# A nanobody against a clostridial sporulation protein

The target is a sporulation protein from Clostridia, or possibly one domain of it: MRLYDEILKKLGGGESELAAGARYTVLPGRGGYFQGVKTVSEFSPERVILCFRRAVLEIEGCNFTVEKYCDGDLELSGKILCIKLSEG

The starting nanobody, numbered sequentially rather than by an antibody scheme: QVKLQESGGGLVQPGESLTLSCAVSVRGFTNYVMGWYRQAPGKQREMVASINSVGNTLYLDSVKGRFTVSRDNTKNTVKLQMNSLKPEDTAIYYCNANRYVRGELYEYWGQGTQVTVSS

A model of the two together, with the target as the first chain:
């Protein structure tokens, strides 16, 4: 059972908060697609920090470039080695 | 007090150039990621260009090769050189400063400057 499915099961009782507003898909060897991005607060070919409404992703890897960033949708190309999620 | 002030907007013809400037009054300017965003009527605001504290840049695909972002850490300014302007570049352009430290986001916006490229 995936985390997303567990969250959906909680909706029956007037749930007022859902996941941190971050959704992403990692494509091995090709990069990732990130939804709900509020801002890009740091970036280099080896590290990208994406801020979401209530969360931050620290993405480590190599050869990062951003192919698109519009309307909260960010397409990152490069090799992703590590993603760390934190909430402030 | 943190203040960002854009300047350099105006009305131009397609193919012409403009340089936007942002004067920034913030402590530790060199530690901020600086950026230019734009918003056209009826559209959501989008990132155009960003430059981080060590000079790495990030561009929207549709402006790559036409726009260049730069910063001067001694004058606390950020510039956006916009070449080969097109009507679809028409928007209010906003300067942005952000820094993420120990789980805290410090983010500031300017008031914006209008860029209009005649159709």
């Amino acid at each position: 059972m995936r985390l997303y499915d567990e969250i959906l099961k909680k909706l029956g009782g007037g749930e007022s908060e859902l996941a941190a507003g971050a959704r992403y898909t990692v494509l091995p060897g090709r990069g990732g697609y990130f939804q709900g991005v509020k801002t890009v607060s740091e970036f280099s070919p080896e590290r990208v920090i994406l801020c979401f409404r209530r969360a931050v992703l620290e993405i480590e890897g190599c050869n990062f470039t951003v192919e698109k960033y519009c309307d909260g949708d960010l397409e990152l190309s490069g090799k992703i080695l590590c993603i760390k999620l934190s909430e402030g | 007090q943190v203040k960002l002030q854009e300047s350099g907007g105006g009305l131009v013809q397609p193919g012409e150039s403009l340089t936007l400037s942002c004067a920034v009054s913030v402590r530790g300017f060199t530690n901020y990621v600086m950026g230019w965003y734009r918003q056209a009527p009826g559209k959501q605001r989008e990132m155009v260009a960003s430059i981080n504290s060590v000079g790495n840049t990030l561009y929207l695909d549709s402006v790559k090769g036409r726009f260049t972002v730069s910063r001067d850490n001694t004058k606390n300014t950020v510039k956006l050189q916009m070449n080969s302007l097109k009507p679809e570049d028409t928007a209010i352009y906003y300067c942005n400063a952000n820094r993420y430290v120990r789980g805290e986001l410090y983010e500031y916006w300017g008031q914006g400057t209008q860029v209009t490229v005649s159709s």

All structures and binding changes described here are computed predictions, not laboratory measurements.

## CDR3 and CDR1 at target S41

The first mutant carries N98K in the binder's CDR3. Its predicted affinity trails that of the parent sequence, meaning the best design so far. N98 rests against target S41, whereas the lysine mutant cannot be placed reliably on the target. A longer, charged side chain may fit poorly against this small serine, and N98 stays.

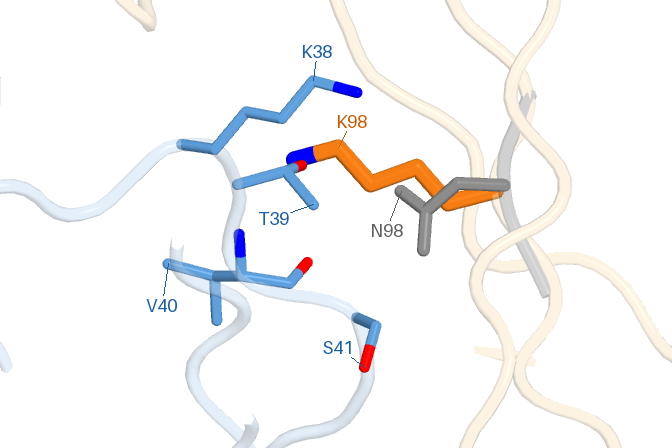
N98K overlaid on the parent pose, with the old side chain in gray, the new one in orange and target K38, T39, V40 and S41 in blue. Each close-up shows one of several predicted models, with close polar atoms joined by dashes; the description keeps to bonds found in a majority of the models.

With V33R in CDR1 and T57L in CDR2 installed, the nanobody is expected to be an inferior binder. In the parent sequence, V33 also lies against target S41, while T57 only grazes target F43. The mutant has no dependable pose, and this pairing alone cannot show which replacement is responsible.

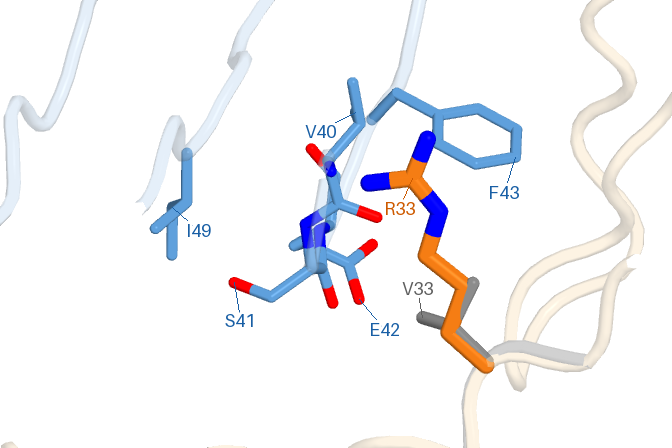
V33R from the double mutant, overlaid on the parent pose near target V40, S41, E42 and F43.

Predicted affinity also decreases following V33R alone. The pose again becomes uncertain, so arginine is enough to do harm without T57L. The space over target S41 probably accommodates a compact valine more easily than a long, charged side chain.

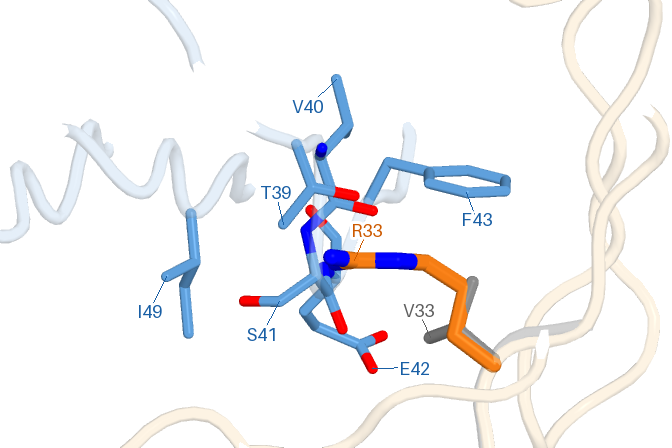
V33R alone, overlaid on the parent pose near target T39 through F43 and I49.

## CDR2 and CDR3 along the target's strands

For the mutant combining Y59S and Y100M, the computed verdict is inconsequential. Binder position 59 skims target V66 as either tyrosine or serine. In CDR3, Y100 lies against target C51 and V56, while methionine keeps C51 and trades V56 for target K38 and T39. One set of packing contacts may compensate for the other, and the parent sequence is kept.

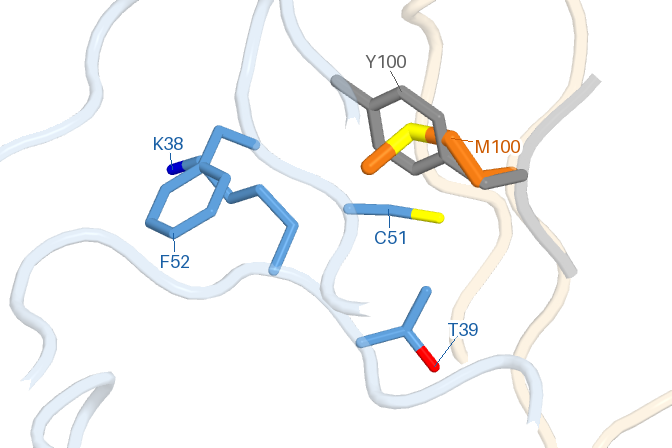
Y100M near target K38, T39, C51 and F52, with the parent overlaid on the mutant's pose.

The thing to know about N52D is that it leaves the predicted interaction about as strong as before. Binder N52 hydrogen-bonds to target E42 and the backbone of target F43. Aspartate, which lacks the amide donor, loses both bonds but still leans on F43. New framework contacts may offset the loss: binder Y37 meets target T39, and binder D61 hydrogen-bonds to the backbone of target Y69. The replacement is not adopted.

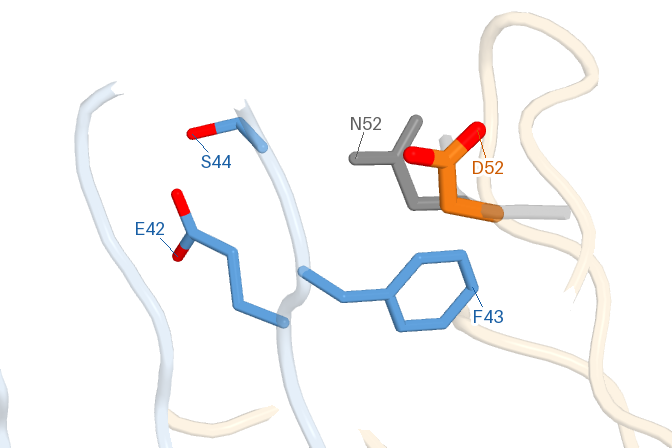
N52D beside target E42, F43 and S44.

Under T57F and Y100D, modelled affinity hardly moves. Binder F57 makes as little contact with target F43 as threonine does. D100 gives up tyrosine's packing on target C51 and V56 for contact with target I49 and a salt bridge to target R47, but it also approaches the like-charged target E58. Attraction and repulsion may roughly cancel. Despite added framework contacts with target V40 and Y69, the parent sequence stands.

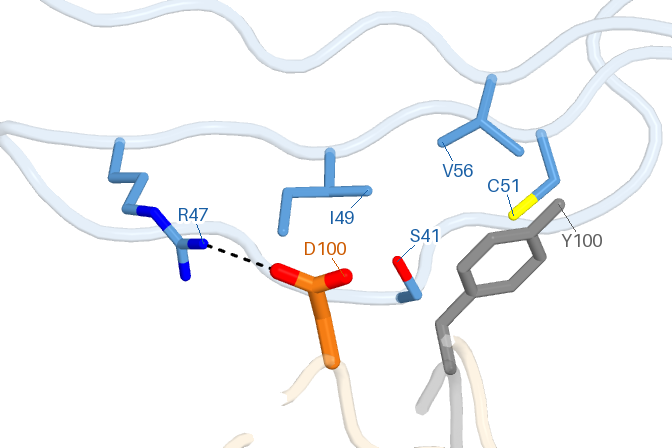
Y100D among target S41, R47, I49, C51 and V56.

The predicted affinity conferred by L58T with Y59R falls below that of the parent sequence. Binder L58 covers a hydrophobic patch formed by target V40, F43 and V66, whose edge Y59 only brushes. No reliable pose emerges for the mutant. The smaller, more polar threonine would plausibly cover this patch less well, although the arginine may share the blame.

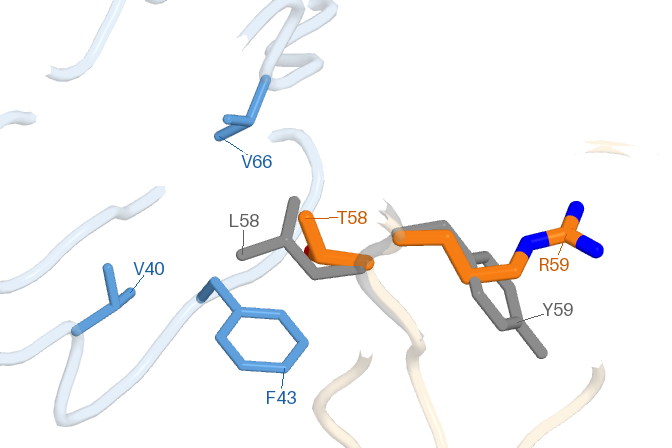
L58T and Y59R overlaid on the parent pose beside target V40, F43 and V66.

## CDR1 and the end of CDR2

With M34L installed in CDR1, the nanobody is predicted to be a superior binder. Neither methionine nor leucine makes lasting contact with the target. The gains appear in the framework, where binder Y37 meets target T39, and binder M47 settles against target V40 and forms a backbone hydrogen bond to target Y69. Position 34 typically points into a nanobody's core, so leucine may act by adjusting the surface above it. M34L joins the parent sequence.

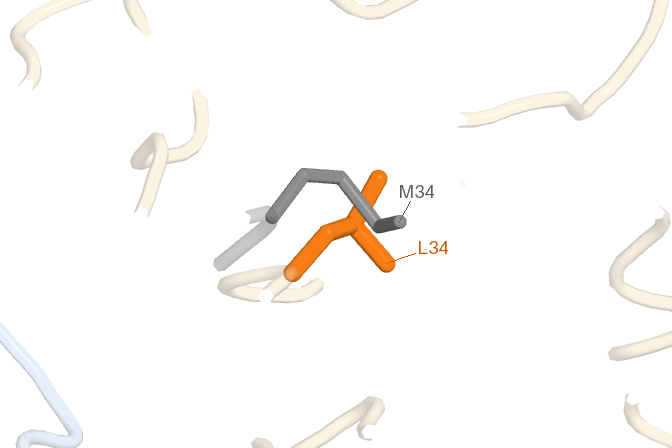
M34L, with no target residue near enough to be drawn.

Following V33N and Y59L, computed affinity decreases relative to the new parent sequence. Binder N33 loses valine's contact with target S41 and only grazes target T39 and V40, while L59 loses tyrosine's faint contact with target Y69. The binder also adopts a different pose, so neither local change can be singled out as the cause.

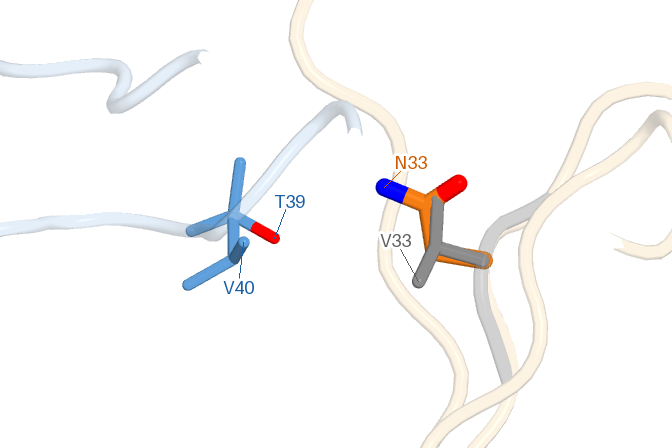
V33N near target T39 and V40, with the parent overlaid on the mutant's pose.

For Y59R alone, the predicted effect is detrimental. The residue itself merely exchanges a glancing contact with target Y69 for one with target V66. Elsewhere, however, binder D61 loses its hydrogen bonds to the backbone of target Y69, and binder Y100 loses its bond to target E58. The cost appears to be indirect, perhaps arising from how this particular parent sits on the target.

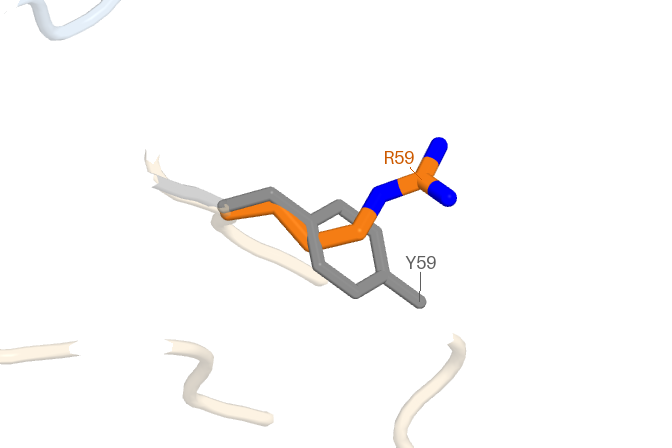
Y59R, with the parent overlaid on the mutant's pose and no target residue within drawing range.

## The target strand from V40 to F43

Together, V33A and N52F strengthen the modelled interaction with the target. Binder A33 keeps the contact with target S41. F52 gives up asparagine's hydrogen bond to the backbone of target F43 and lays its ring across target V40, S41, E42 and F43, while binder N56 takes over bonding to that backbone.

Some packing is lost, between binder M47 and target V40 and between binder S50 and L58 and target F43. The broad ring probably more than repays this, and alanine may leave it room, but the pair does not separate their contributions. Both replacements are carried forward.

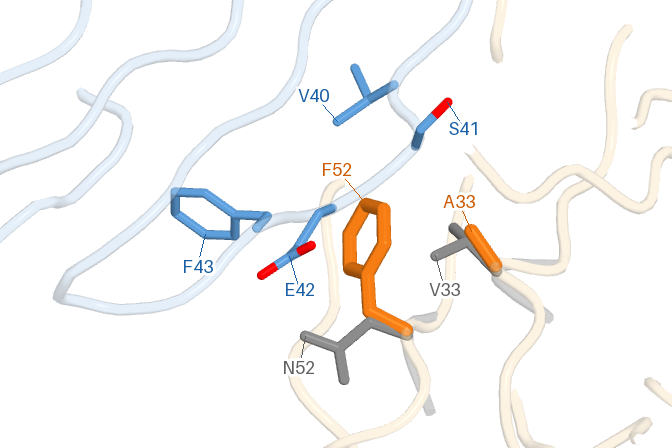
N52F and V33A beside target V40, S41, E42 and F43.

Under F52N and L105A, predicted affinity moves sharply downward. The mutant removes both the ring spanning target V40 to F43 and the CDR3 leucine resting on target C51, and it has no trustworthy pose. Losing nonpolar surface at two separate sites is a likely explanation, though the share of each is unknown.

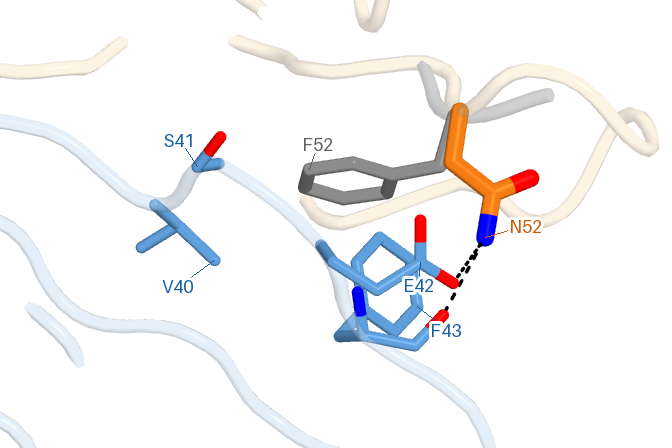
F52N from the double mutant, with target V40, S41, E42 and F43.

Y59R is now made in the parent sequence containing A33 and F52, and its predicted affinity roughly equals that parent's. Tyrosine and arginine both just reach target Y69, and no contacts are lost elsewhere. The earlier penalty therefore seems to depend on the surrounding sequence. Y59 is retained.

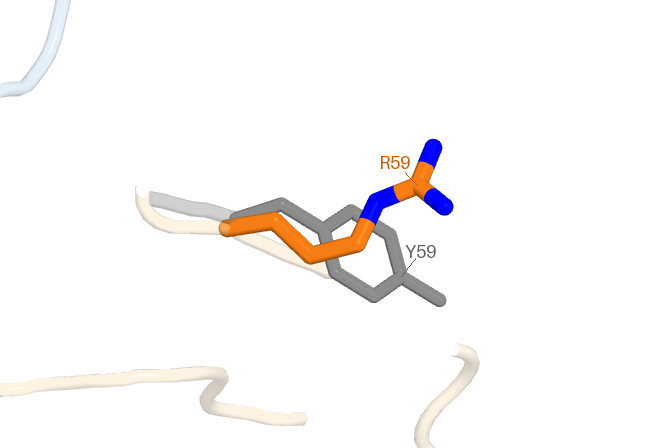
Y59R, with no target residue close enough to appear.

With A33H and N56V installed, the nanobody is expected to be a far inferior binder. Histidine adds bulk where binder A33 meets target S41, and valine's side chain cannot reproduce the hydrogen bond from binder N56 to the backbone of target F43. Either could be costly, but the mutant's placement is too uncertain to show which matters.

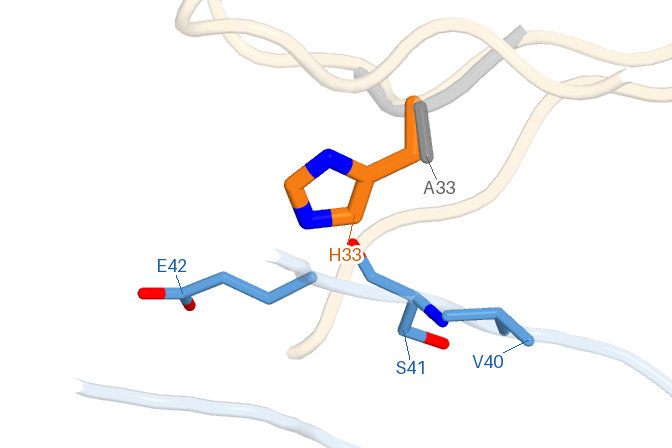
A33H overlaid on the parent pose near target V40, S41 and E42.

## CDR3 around target C51

Computed affinity decreases following Y100F and L105P. Binder F100 preserves tyrosine's packing against target I49, V56 and E58, whereas P105 loses leucine's contact with target C51. That loss, or proline's constraint on the loop, is the more visible explanation, although an effect of the missing tyrosine hydroxyl cannot be excluded. Neither replacement is kept.

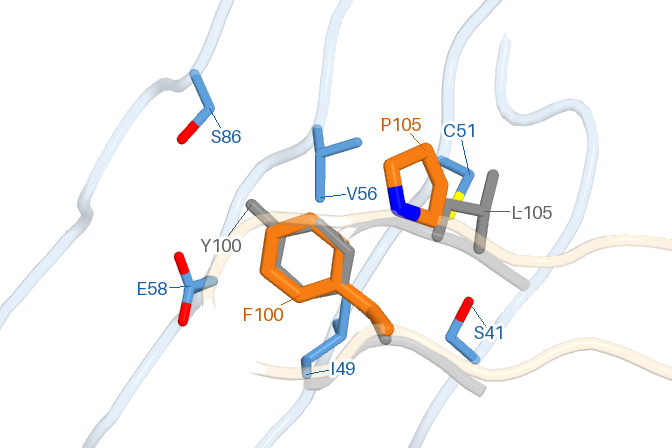
Y100F and L105P with target I49, C51, V56, E58 and S86.

## The CDR2 loop beside target F43

For V54G with T57S, the computed verdict is beneficial. Binder position 54 has no persistent target contact before or after, S57 loses threonine's slight touch on target F43, and binder L58 no longer reaches target V40. The contacts do not explain the gain, though smaller residues might let the loop turn more comfortably. Both replacements enter the parent sequence.

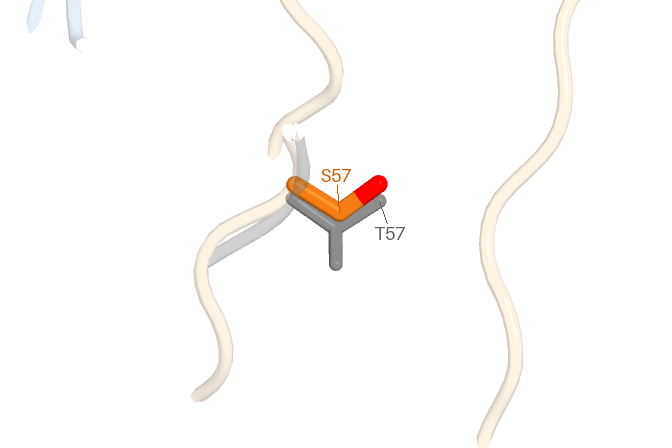
T57S, with no target residue near enough to be shown.

On its own, F52N greatly weakens the predicted interaction. Asparagine hydrogen-bonds to target E42 and the backbone of target F43, but the ring's packing from target V40 to F43 disappears. Binder N56 also loses its bond to target F43, and binder L60 leaves target C70. New contacts from binder M47 and L58 to target V40, and a hydrogen bond from binder Y100 to target E58, do not compensate. This single replacement isolates the importance of F52 in the current parent sequence.

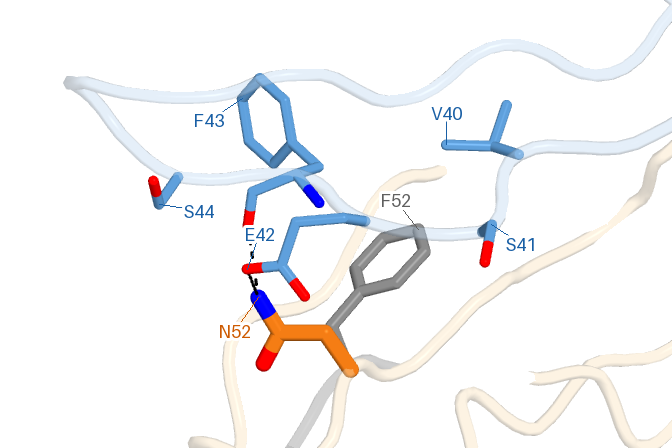
F52N alone, beside target V40, S41, E42, F43 and S44.

Under F52H and S57G, modelled affinity drops steeply. Of the stretch covered by phenylalanine, histidine touches only target E42. Binder N56 again loses its bond to target F43, although binder M47 gains contact with target V40. A smaller, polar ring seems a poor substitute. Binder position 57 stays clear of the target, but glycine there could also loosen the loop.

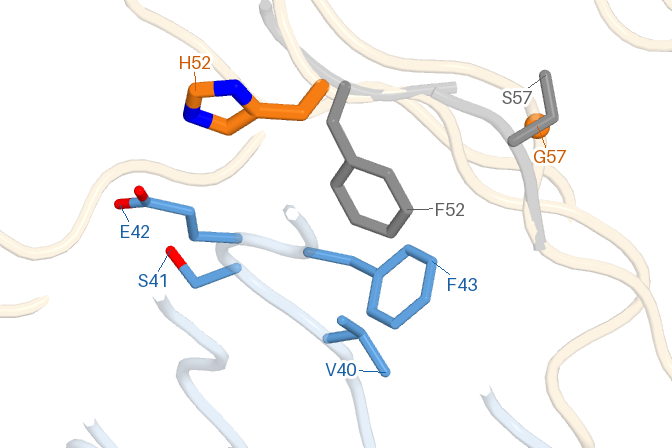
F52H and S57G with target V40, S41, E42 and F43.

The predicted affinity conferred by A33P and F52L lags far behind that of the parent sequence. Both original residues touch target S41, and without them no convincing pose is found. Leucine is hydrophobic but lacks phenylalanine's flat face, while proline may distort CDR1. Their effects cannot be separated, and neither is adopted.

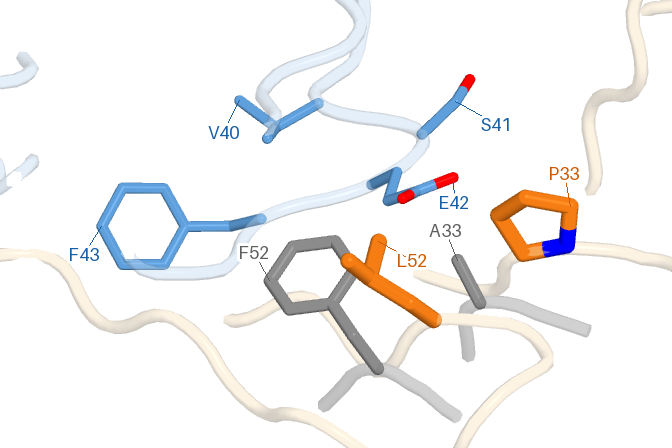
F52L and A33P with target V40, S41, E42 and F43.

## The interface as a whole

The best design carries V33A, M34L, N52F, V54G and T57S: QVKLQESGGGLVQPGESLTLSCAVSVRGFTNYALGWYRQAPGKQREMVASIFSGGNSLYLDSVKGRFTVSRDNTKNTVKLQMNSLKPEDTAIYYCNANRYVRGELYEYWGQGTQVTVSS

It is predicted to bind far better than the starting nanobody, and its interface is modelled with moderate confidence.

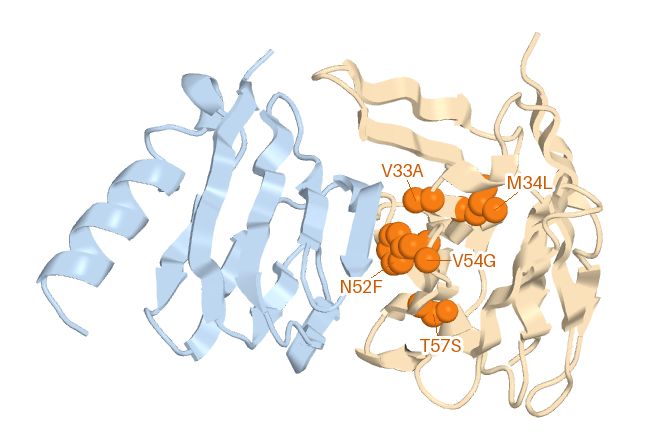
The final complex, with the target in pale blue, the binder in pale orange and the side chains that differ from the start as orange spheres.

The predictions favor a broad, nonpolar ring at binder position 52, lying across target V40 to F43, with N56 nearby to hydrogen-bond to the target backbone. Against target S41 they favor compact binder residues: alanine at 33 alongside F52, and asparagine at 98. Away from direct contact, they prefer leucine at 34 and the combination of G54 and S57.

Nonpolar packing surrounds this center, with binder L58 on target V66, L105 on target C51, and Y100 on target I49, V56 and E58. Y100 also hydrogen-bonds to target S86, although early double mutants tolerate methionine or aspartate in its place. Binder M47, L60 and D61 gather around target Y69, and binder Y37, E107 and W109 around target T39, but none of these is tested by replacement.

The clearest things to avoid, by prediction, are long, positively charged side chains at binder positions 33 and 98, and a return from F52 to asparagine, even though it offers hydrogen bonds. Arginine at 59 is neutral at best. On the weaker evidence of paired replacements, the predictions also disfavor histidine or leucine at 52; asparagine, histidine or proline at 33; valine at 56; and removal of the leucines at 58 and 105.